Client: The target is the small subunit of a bacterial acetolactate synthase: MGENLHIVSALVANKSGVLNRISGLFSKRGYNIESLSVAFTEDRNYSRMTIVVNGDDYVLEQITKQLAKLVDVEYVAQLDPDQAVHRELLLVKINATPKQRAEIESTVRLYKAKPIDLSPNSMIIELTGQSNKIDGFLQVISEYGIIEMARTGLTALQRGEKNIKQLENSNEEINNNGKKYL

My starting design is this 74-residue minibinder: GEEIFAVYYGGFLALELYAEDEKDSRDRFLAVLSEASKIYDEYPDQVEAITIRRYREGGKWYVELSMAFREDDS

A model of the two together, with the target as the first chain:
């Protein structure tokens, strides 16, 4: 049910115009992008972009190849969703009366979420997790009334010792020999 | 339609757009990405994270942008 999740990770330079060029690429091709996130890495000259694509292997390969052609994209690799850690962050503000707090706190504890703000009749809750965990949490707390929320798209890293450069090399090696190994 | 809901708090901006159908959600995704890139280009040292997602809920399509900003003044 999640087997069609296609994750592309890219290391991109923190320079003017990078996101606009990527936007143009996707617009010209009409790719079905489910989410895109970009955030600073441990090296402030680069950001990691995580793109979730809906489509077949051909679409995934084309996105990877087209991104790799951009001068500001240092590395790009396809992640194996079964072998990757992927997370979203949710901040949600809900109605919360004093009478409701114990019940809400029990739900928060079960999902390992964090209450981060408490006001006389509202609460802000932070939750990090995979998309389905966040969806389930939102479904459960919606009965209290969602005042507002903010939710990041997916961010992801491949498990194991390989970095994105090494993953890029492995992706190219597999594609060149993929018919034999699949 | 074109209703935009925006929230800014503590260095975090969220925008949500309704879309008429799946095709419209793809078009709005790209439009939102274009606008986010302008903000990123203008404030590259302050924008720590950008995420855009599109999703379907209750038979309606949505596009959501979230941006996190660096809060320190240095």
């Amino acid at each position: 049910m999640g087997e069609n999740l296609h994750i592309v990770s890219a290391l991109v330079a923190n320079k003017s115009g990078v996101l606009n060029r990527i936007s143009g690429l996707f617009s010209k091709r009409g790719y079905n992008i489910e989410s895109l996130s970009v955030a600073f890495t441990e090296d402030r000259n680069y950001s990691r972009m995580t793109i979730v694509v809906n489509g077949d292997d051909y679409v995934l390969e084309q996105i990877t190849k087209q991104l790799a052609k951009l001068v500001d994209v240092e590395y790009v690799a396809q992640l194996d969703p079964d072998q990757a850690v992927h997370r979203e962050l949710l901040l949600v503000k809900i109605n919360a009366t004093p009478k409701q707090r114990a019940e809400i706190e029990s739900t928060v504890r079960l999902y390992k979420a964090k209450p981060i703000d408490l006001s006389p009749n509202s609460m802000i809750i932070e939750l990090t997790g995979q998309s389905n965990k966040i969806d389930g949490f939102l479904q459960v707390i919606s009965e209290y009334g969602i005042i507002e929320m903010a939710r990041t798209g997916l961010t992801a890293l491949q498990r194991g010792e390989k970095n994105i450069k090494q993953l890029e090399n492995s992706n190219e090696e597999i594609n060149n020999n993929g018919k034999k190994y699949l | 339609g074109e209703e935009i809901f925006a929230v800014y708090y503590g260095g975090f901006l969220a925008l949500e757009l309704y879309a008429e159908d799946e095709k419209d959600s793809r078009d709005r995704f790209l439009a939102v990405l274009s606008e986010a890139s302008k903000i990123y280009d203008e404030y590259p040292d302050q924008v720590e994270a950008i995420t855009i997602r599109r999703y379907r809920e209750g038979g309606k399509w949505y596009v959501e942008l979230s941006m996190a900003f660096r809060e320190d003044d240095s």

Where does it sit?

Consultant: Its third strand pairs with the target's strand from E34 to F40. Its first helix lies against the target's helix around L19, S23 and F26, and its sheet reaches target residues E148 to G153. All structures and binding effects here are computed, not measured.

Client: The first mutant has R26A, I50R, T51D and R54M. Binder R26 touches target N32, I50 pairs with target V38, T51 rests on target S37, T152 and G153, and R54 salt-bridges target E34. What happens to predicted affinity?

Consultant: It falls sharply, and no reliable pose emerges. Putting charges into the paired strand while removing a salt bridge may be responsible.

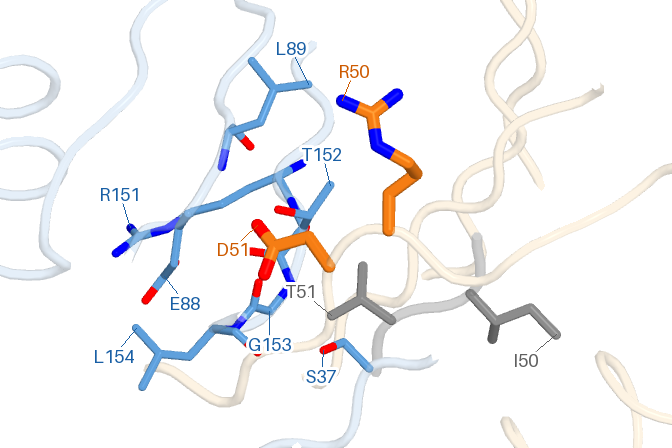
T51D and I50R overlaid on the earlier pose near target S37, T152 and G153, with old side chains gray, new ones orange and target residues blue. These views use one predicted model apiece and draw its polar contacts as dashes; the text follows the consensus of the predictions, so the two can differ.

Client: Next come A14I, Y40F and E48Q. Binder A14 touches target A150, Y40 hydrogen-bonds to target N14 and touches L19, and E48 pairs with target F40. In short, what is the expected effect?

Consultant: Essentially none. The isoleucine and phenylalanine keep the packing, but the hydrogen bonds at binder positions 40 and 48 go, suggesting neither is essential.

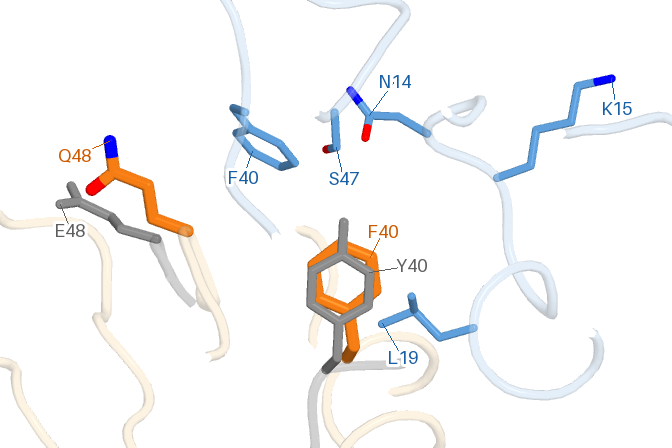
Y40F and E48Q beside target N14, L19 and F40.

Client: Take E22Q, L33H, V47I and S66H. Binder L33 lies against target S23 and L36, and S66 hydrogen-bonds to the backbone of target R151. The other two hardly reach the target. Should I expect binding to change?

Consultant: Yes, it is predicted to be far weaker, with no dependable pose. A polar histidine may suit the leucine's greasy seat poorly, though it isn't tested alone.

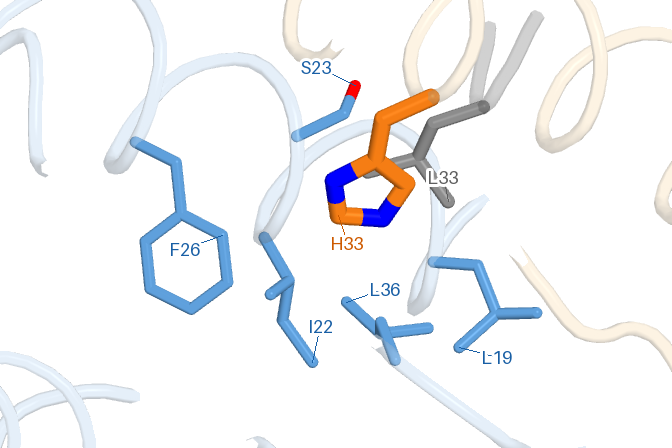
L33H among target L19, S23, F26 and L36.

Client: What do L30T, S34Q, E48A and R53W do to affinity? Binder L30 covers target F26 and S27, S34 grazes target N20 and S23, E48 pairs with target F40, and R53 touches target S35 and R151.

Consultant: They lower it in the prediction, and the pose is uncertain. Threonine may cover target F26 too thinly, or tryptophan may crowd the strand.

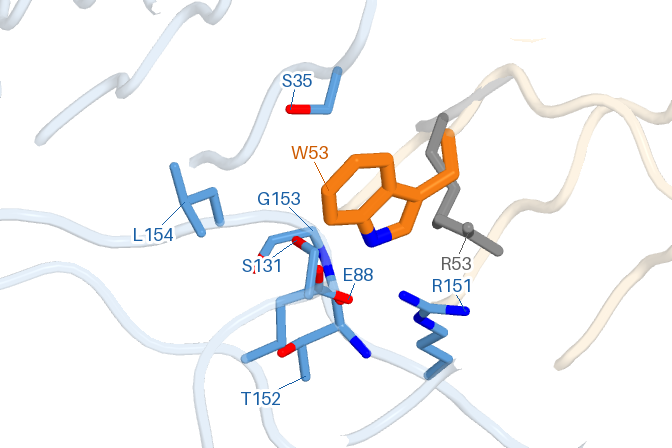
R53W near target S35 and R151.

Client: What is the expected effect of V47I with E48L? Binder V47 brushes target F40, and E48 packs and pairs with it.

Consultant: Stronger binding is expected, so this becomes the parent sequence. Binder L48 keeps the backbone bond, and binder Y9 and F12 now reach target I116 and L91. Leucine may be a better neighbor for an aromatic ring than glutamate, but the edits share the credit.

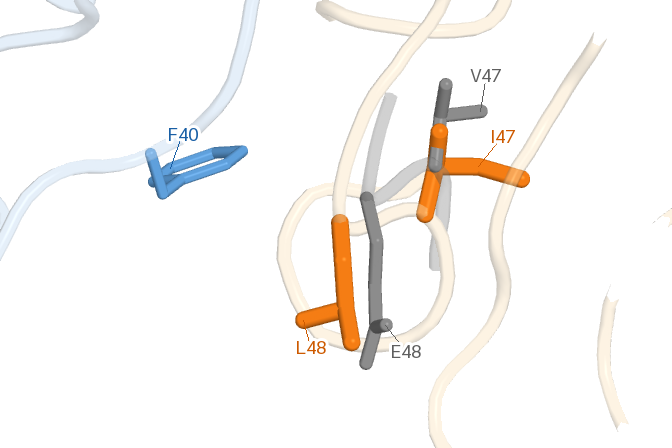
E48L and V47I beside target F40.

Client: Should I expect L30Y to leave binding intact? The leucine sits on target F26 and S27, with a backbone bond to target S23.

Consultant: Expect a change for the better, and the edit is carried forward. Tyrosine still covers target F26 and S27, adds I33 and hydrogen-bonds to the backbone of Y31. Its ring probably fills the hydrophobic patch while its hydroxyl reaches the polar rim.

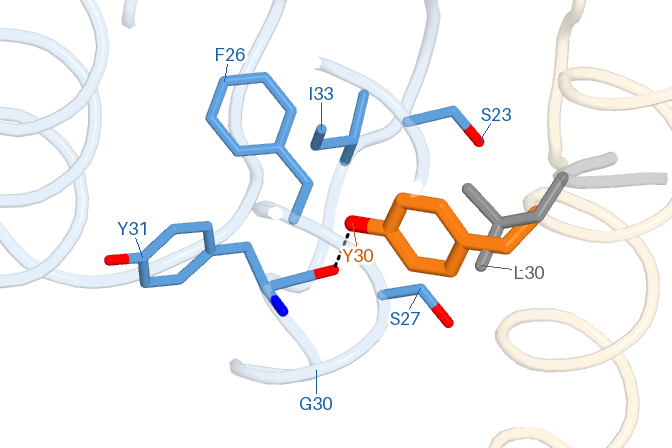
L30Y among target F26, S27, Y31 and I33.

Client: What do F5R, Y40K and T51H do to affinity? Binder F5 now has no lasting contact. Y40 touches target L19, V38, F40 and S47, while T51 hydrogen-bonds to target S37 and touches T152 and G153.

Consultant: They raise the predicted affinity, and all three join the parent sequence. Histidine keeps the bond to target S37, and binder L48 settles onto target F40. The lysine gives up most of the tyrosine's contacts, so the gain has no obvious explanation.

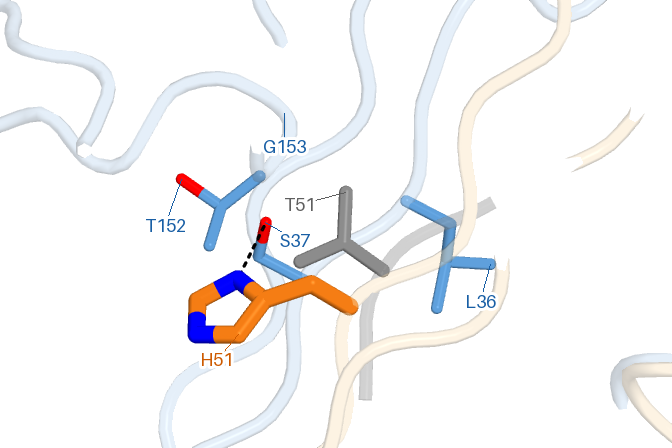
T51H near target S37, T152 and G153.

Client: Briefly, what is expected of F29M, E64M and S66L? Binder F29 lies on target I33 and S35, E64 touches target A150 and bonds to the R151 backbone, and S66 skims target R151 and T152.

Consultant: No real effect. Binder M29 keeps the ring's partners, M64 loses the hydrogen bond and L66 meets target A150. Methionine seems an adequate hydrophobic substitute at 29.

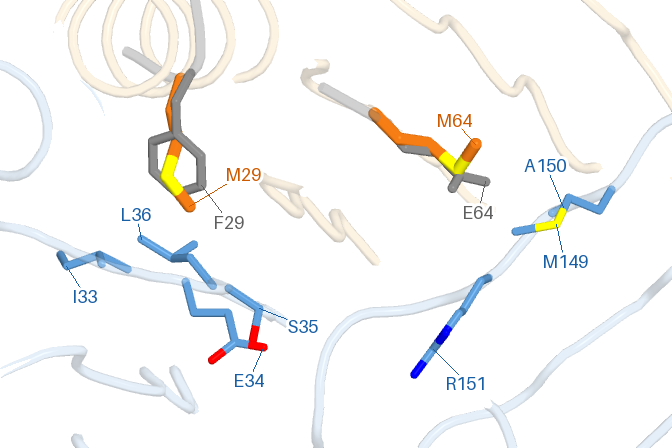
F29M and E64M with target I33, S35, A150 and R151.

Client: Should I expect S66L alone, replacing that lightly touching serine, to change binding?

Consultant: It should leave it intact. Leucine reaches target T152, but binder F12 loses that contact, perhaps making an even trade.

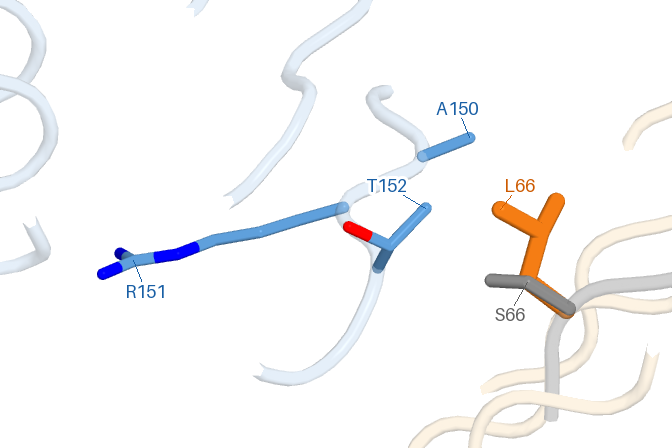
S66L near target A150, R151 and T152.

Client: What does E64V do, given the glutamate's hold on target A150 and R151?

Consultant: Nothing meaningful; modelled affinity holds steady. Valine only grazes target R151, so the glutamate's hydrogen bond appears dispensable.

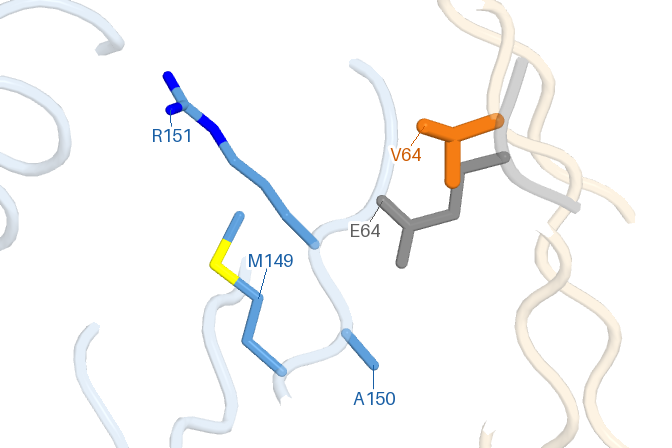
E64V beside target M149, A150 and R151.

Client: Now A14I, D41E, A49F and I52H. Binder A14 touches target A150, D41 meets target S16 and the G17 backbone, A49 rests on target A39, and I52 pairs with target L36. What is the expected effect?

Consultant: Greatly diminished binding. Glutamate bonds to target S16 instead of G17, phenylalanine reaches target T152, and histidine keeps the pairing. Binder F29 and Y30 lose some packing, so the new side chains may unsettle the fit.

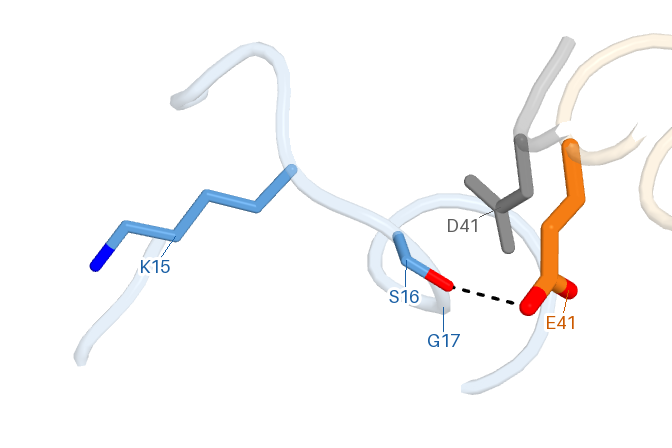
D41E beside target K15, S16 and G17.

Client: Should I expect E3I, S37A, I52V and S66L to alter binding? Binder E3 has no stable contact, S37 faces target L19 and N20, I52 pairs with target L36, and S66 skims target R151 and T152.

Consultant: Yes, they are predicted to improve it, and the parent sequence takes all four. Alanine and valine preserve the old contacts, leucine meets target A150, and binder R26 and R54 gain bonds to the target's backbone. Alanine favors helices and valine strands, which may help. S66L alone was neutral, so it is unlikely to be the whole reason.

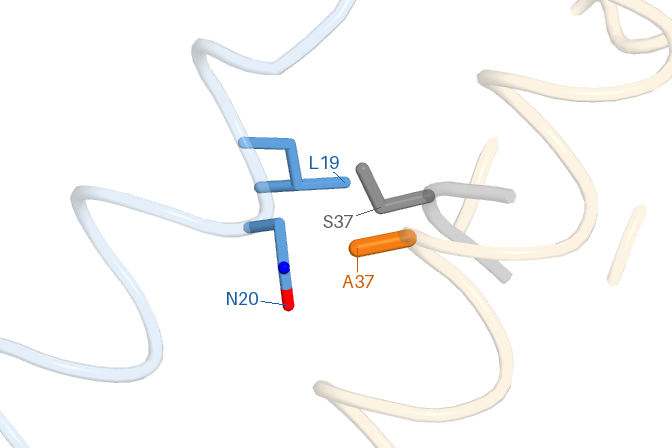
Binder S37A against target L19 and N20.

Client: What do A14I, S25Q, D45E and R54A do to affinity? Binder R54 grips target N32, I33 and E34. A14 grazes target M149 and A150, and the others make no regular contact.

Consultant: Predicted affinity barely moves. Binder A54 retains just the backbone pairing, while R5 gains a salt bridge to target E148. Either the arginine at 54 matters little or gains elsewhere offset its loss.

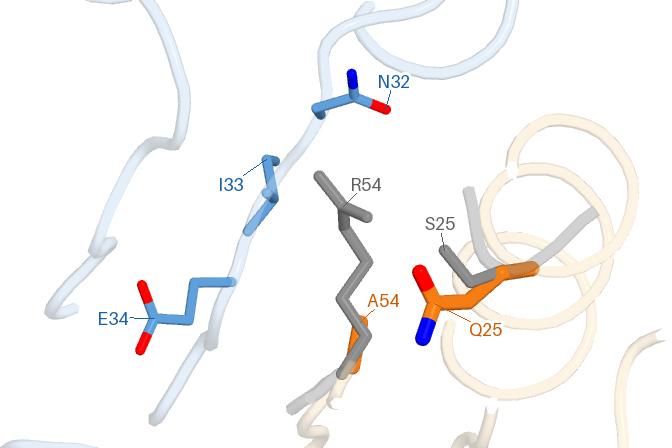
R54A and S25Q, with target N32, I33 and E34.

Client: What is the expected effect of E22H, A49M and R53E? Binder E22 brushes target N32, A49 rests on target A39, and R53 touches target S35 and R151, a like charge.

Consultant: Weaker binding is expected. Glutamate removes the charge repulsion but no longer touches target R151. Methionine stays on target A39, yet binder I50 comes off target V38, hinting that bulk at 49 disturbs the strand.

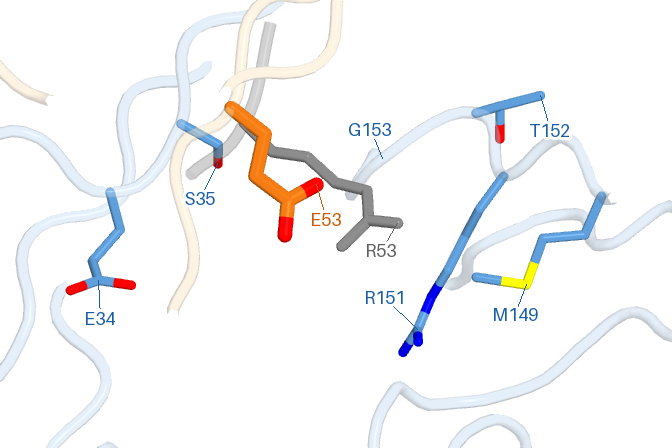
R53E near target S35 and R151.

Client: Should I expect A49L and E64Y to leave binding intact? The alanine sits on target A39, and the glutamate now only skirts target M149 to R151.

Consultant: No, expect a change for the worse. Tyrosine bonds to the target's R151 backbone, but leucine leaves target A39 for T152, and binder I50 again loses its packing on target V38. Position 64 tolerated other edits, so I suspect 49.

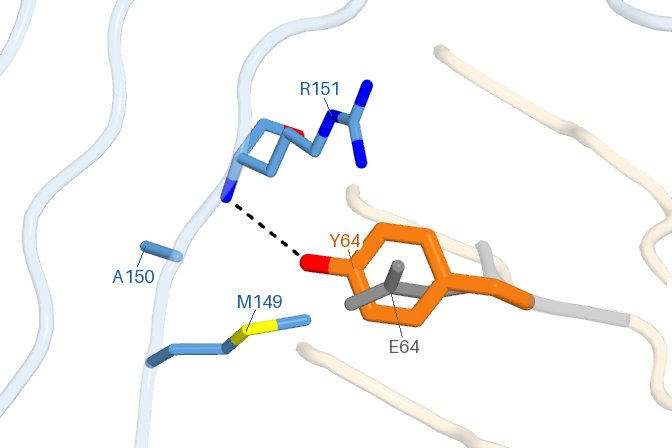
E64Y beside target M149, A150 and R151.

Client: What do F29L, D41H and A49K do to affinity? Binder F29 spans target I33, S35 and L36, D41 holds target S16 and G17, and A49 touches target A39.

Consultant: They cut the predicted affinity steeply. Leucine reaches only target I33, histidine loses the bond to target G17, and lysine brings charge and bulk to target A39. Any of these could contribute.

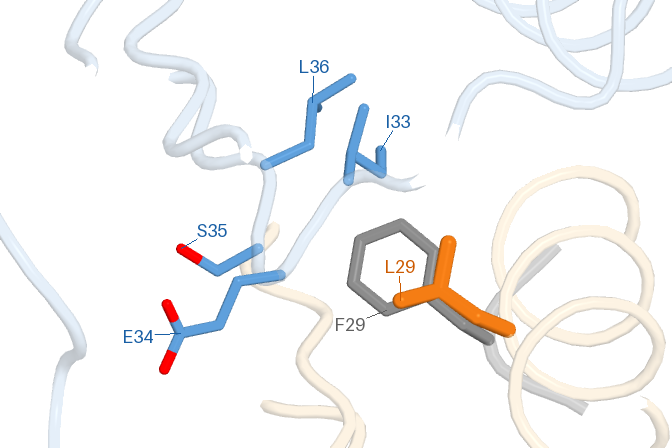
F29L near target I33, S35 and L36.

Client: What is expected of R26K, L33I, A49K and I50S? Binder R26 contacts target G30 and N32, L33 sits among target L19, S23 and L36, A49 faces target A39, and I50 pairs and packs with target V38.

Consultant: A large expected loss, with no trustworthy pose. Serine offers target V38 little hydrophobic surface, and branched isoleucine may fit the helix poorly, but the edits cannot be separated.

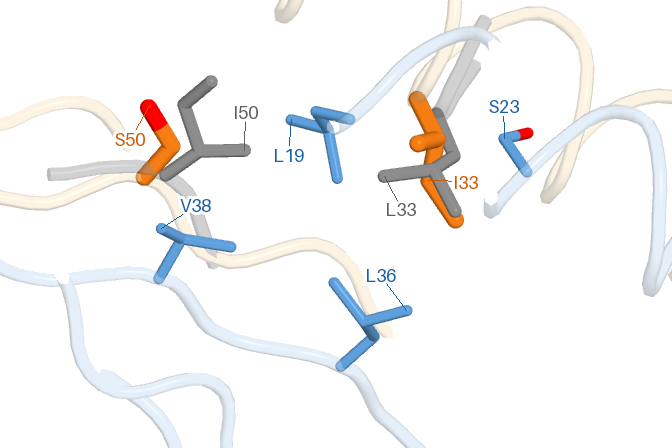
L33I and I50S with target L19, S23, L36 and V38.

Client: Which design comes out best?

Consultant: The parent sequence carrying E3I, F5R, L30Y, S37A, Y40K, V47I, E48L, T51H, I52V and S66L. It has a confidently modelled interface and is predicted to bind far better than the start: GEIIRAVYYGGFLALELYAEDEKDSRDRFYAVLSEAAKIKDEYPDQILAIHVRRYREGGKWYVELLMAFREDDS

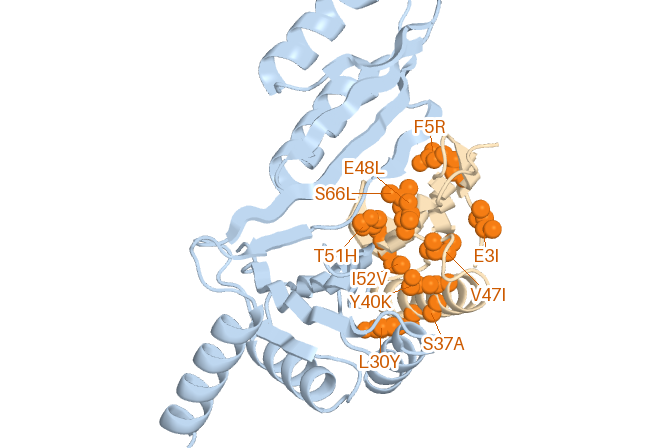
The final complex, with the target pale blue, the binder pale orange and side chains that differ from the start as orange spheres.

Client: So what does this target want?

Consultant: The predictions favor a binder strand paired through positions 50, 52 and 54 with target V38, L36 and E34. Along it, they favor leucine at 48 by target F40, alanine at 49, isoleucine at 50 and a hydrogen-bonding residue at 51 for target S37.

On the binder helix, they favor a large hydrophobic residue at 29, leucine at 33, a small residue at 37 and aspartate at 41 for the backbone of target G17. Tyrosine at 30, over target F26, is the only gain traced to a single edit. Binder positions 64 and 66 look fairly forgiving.

They disfavor bulk at binder position 49, polar residues at 33 or 50, and replacing R53 despite its like-charged neighbor. Those edits always came with others, so these warnings remain inferences.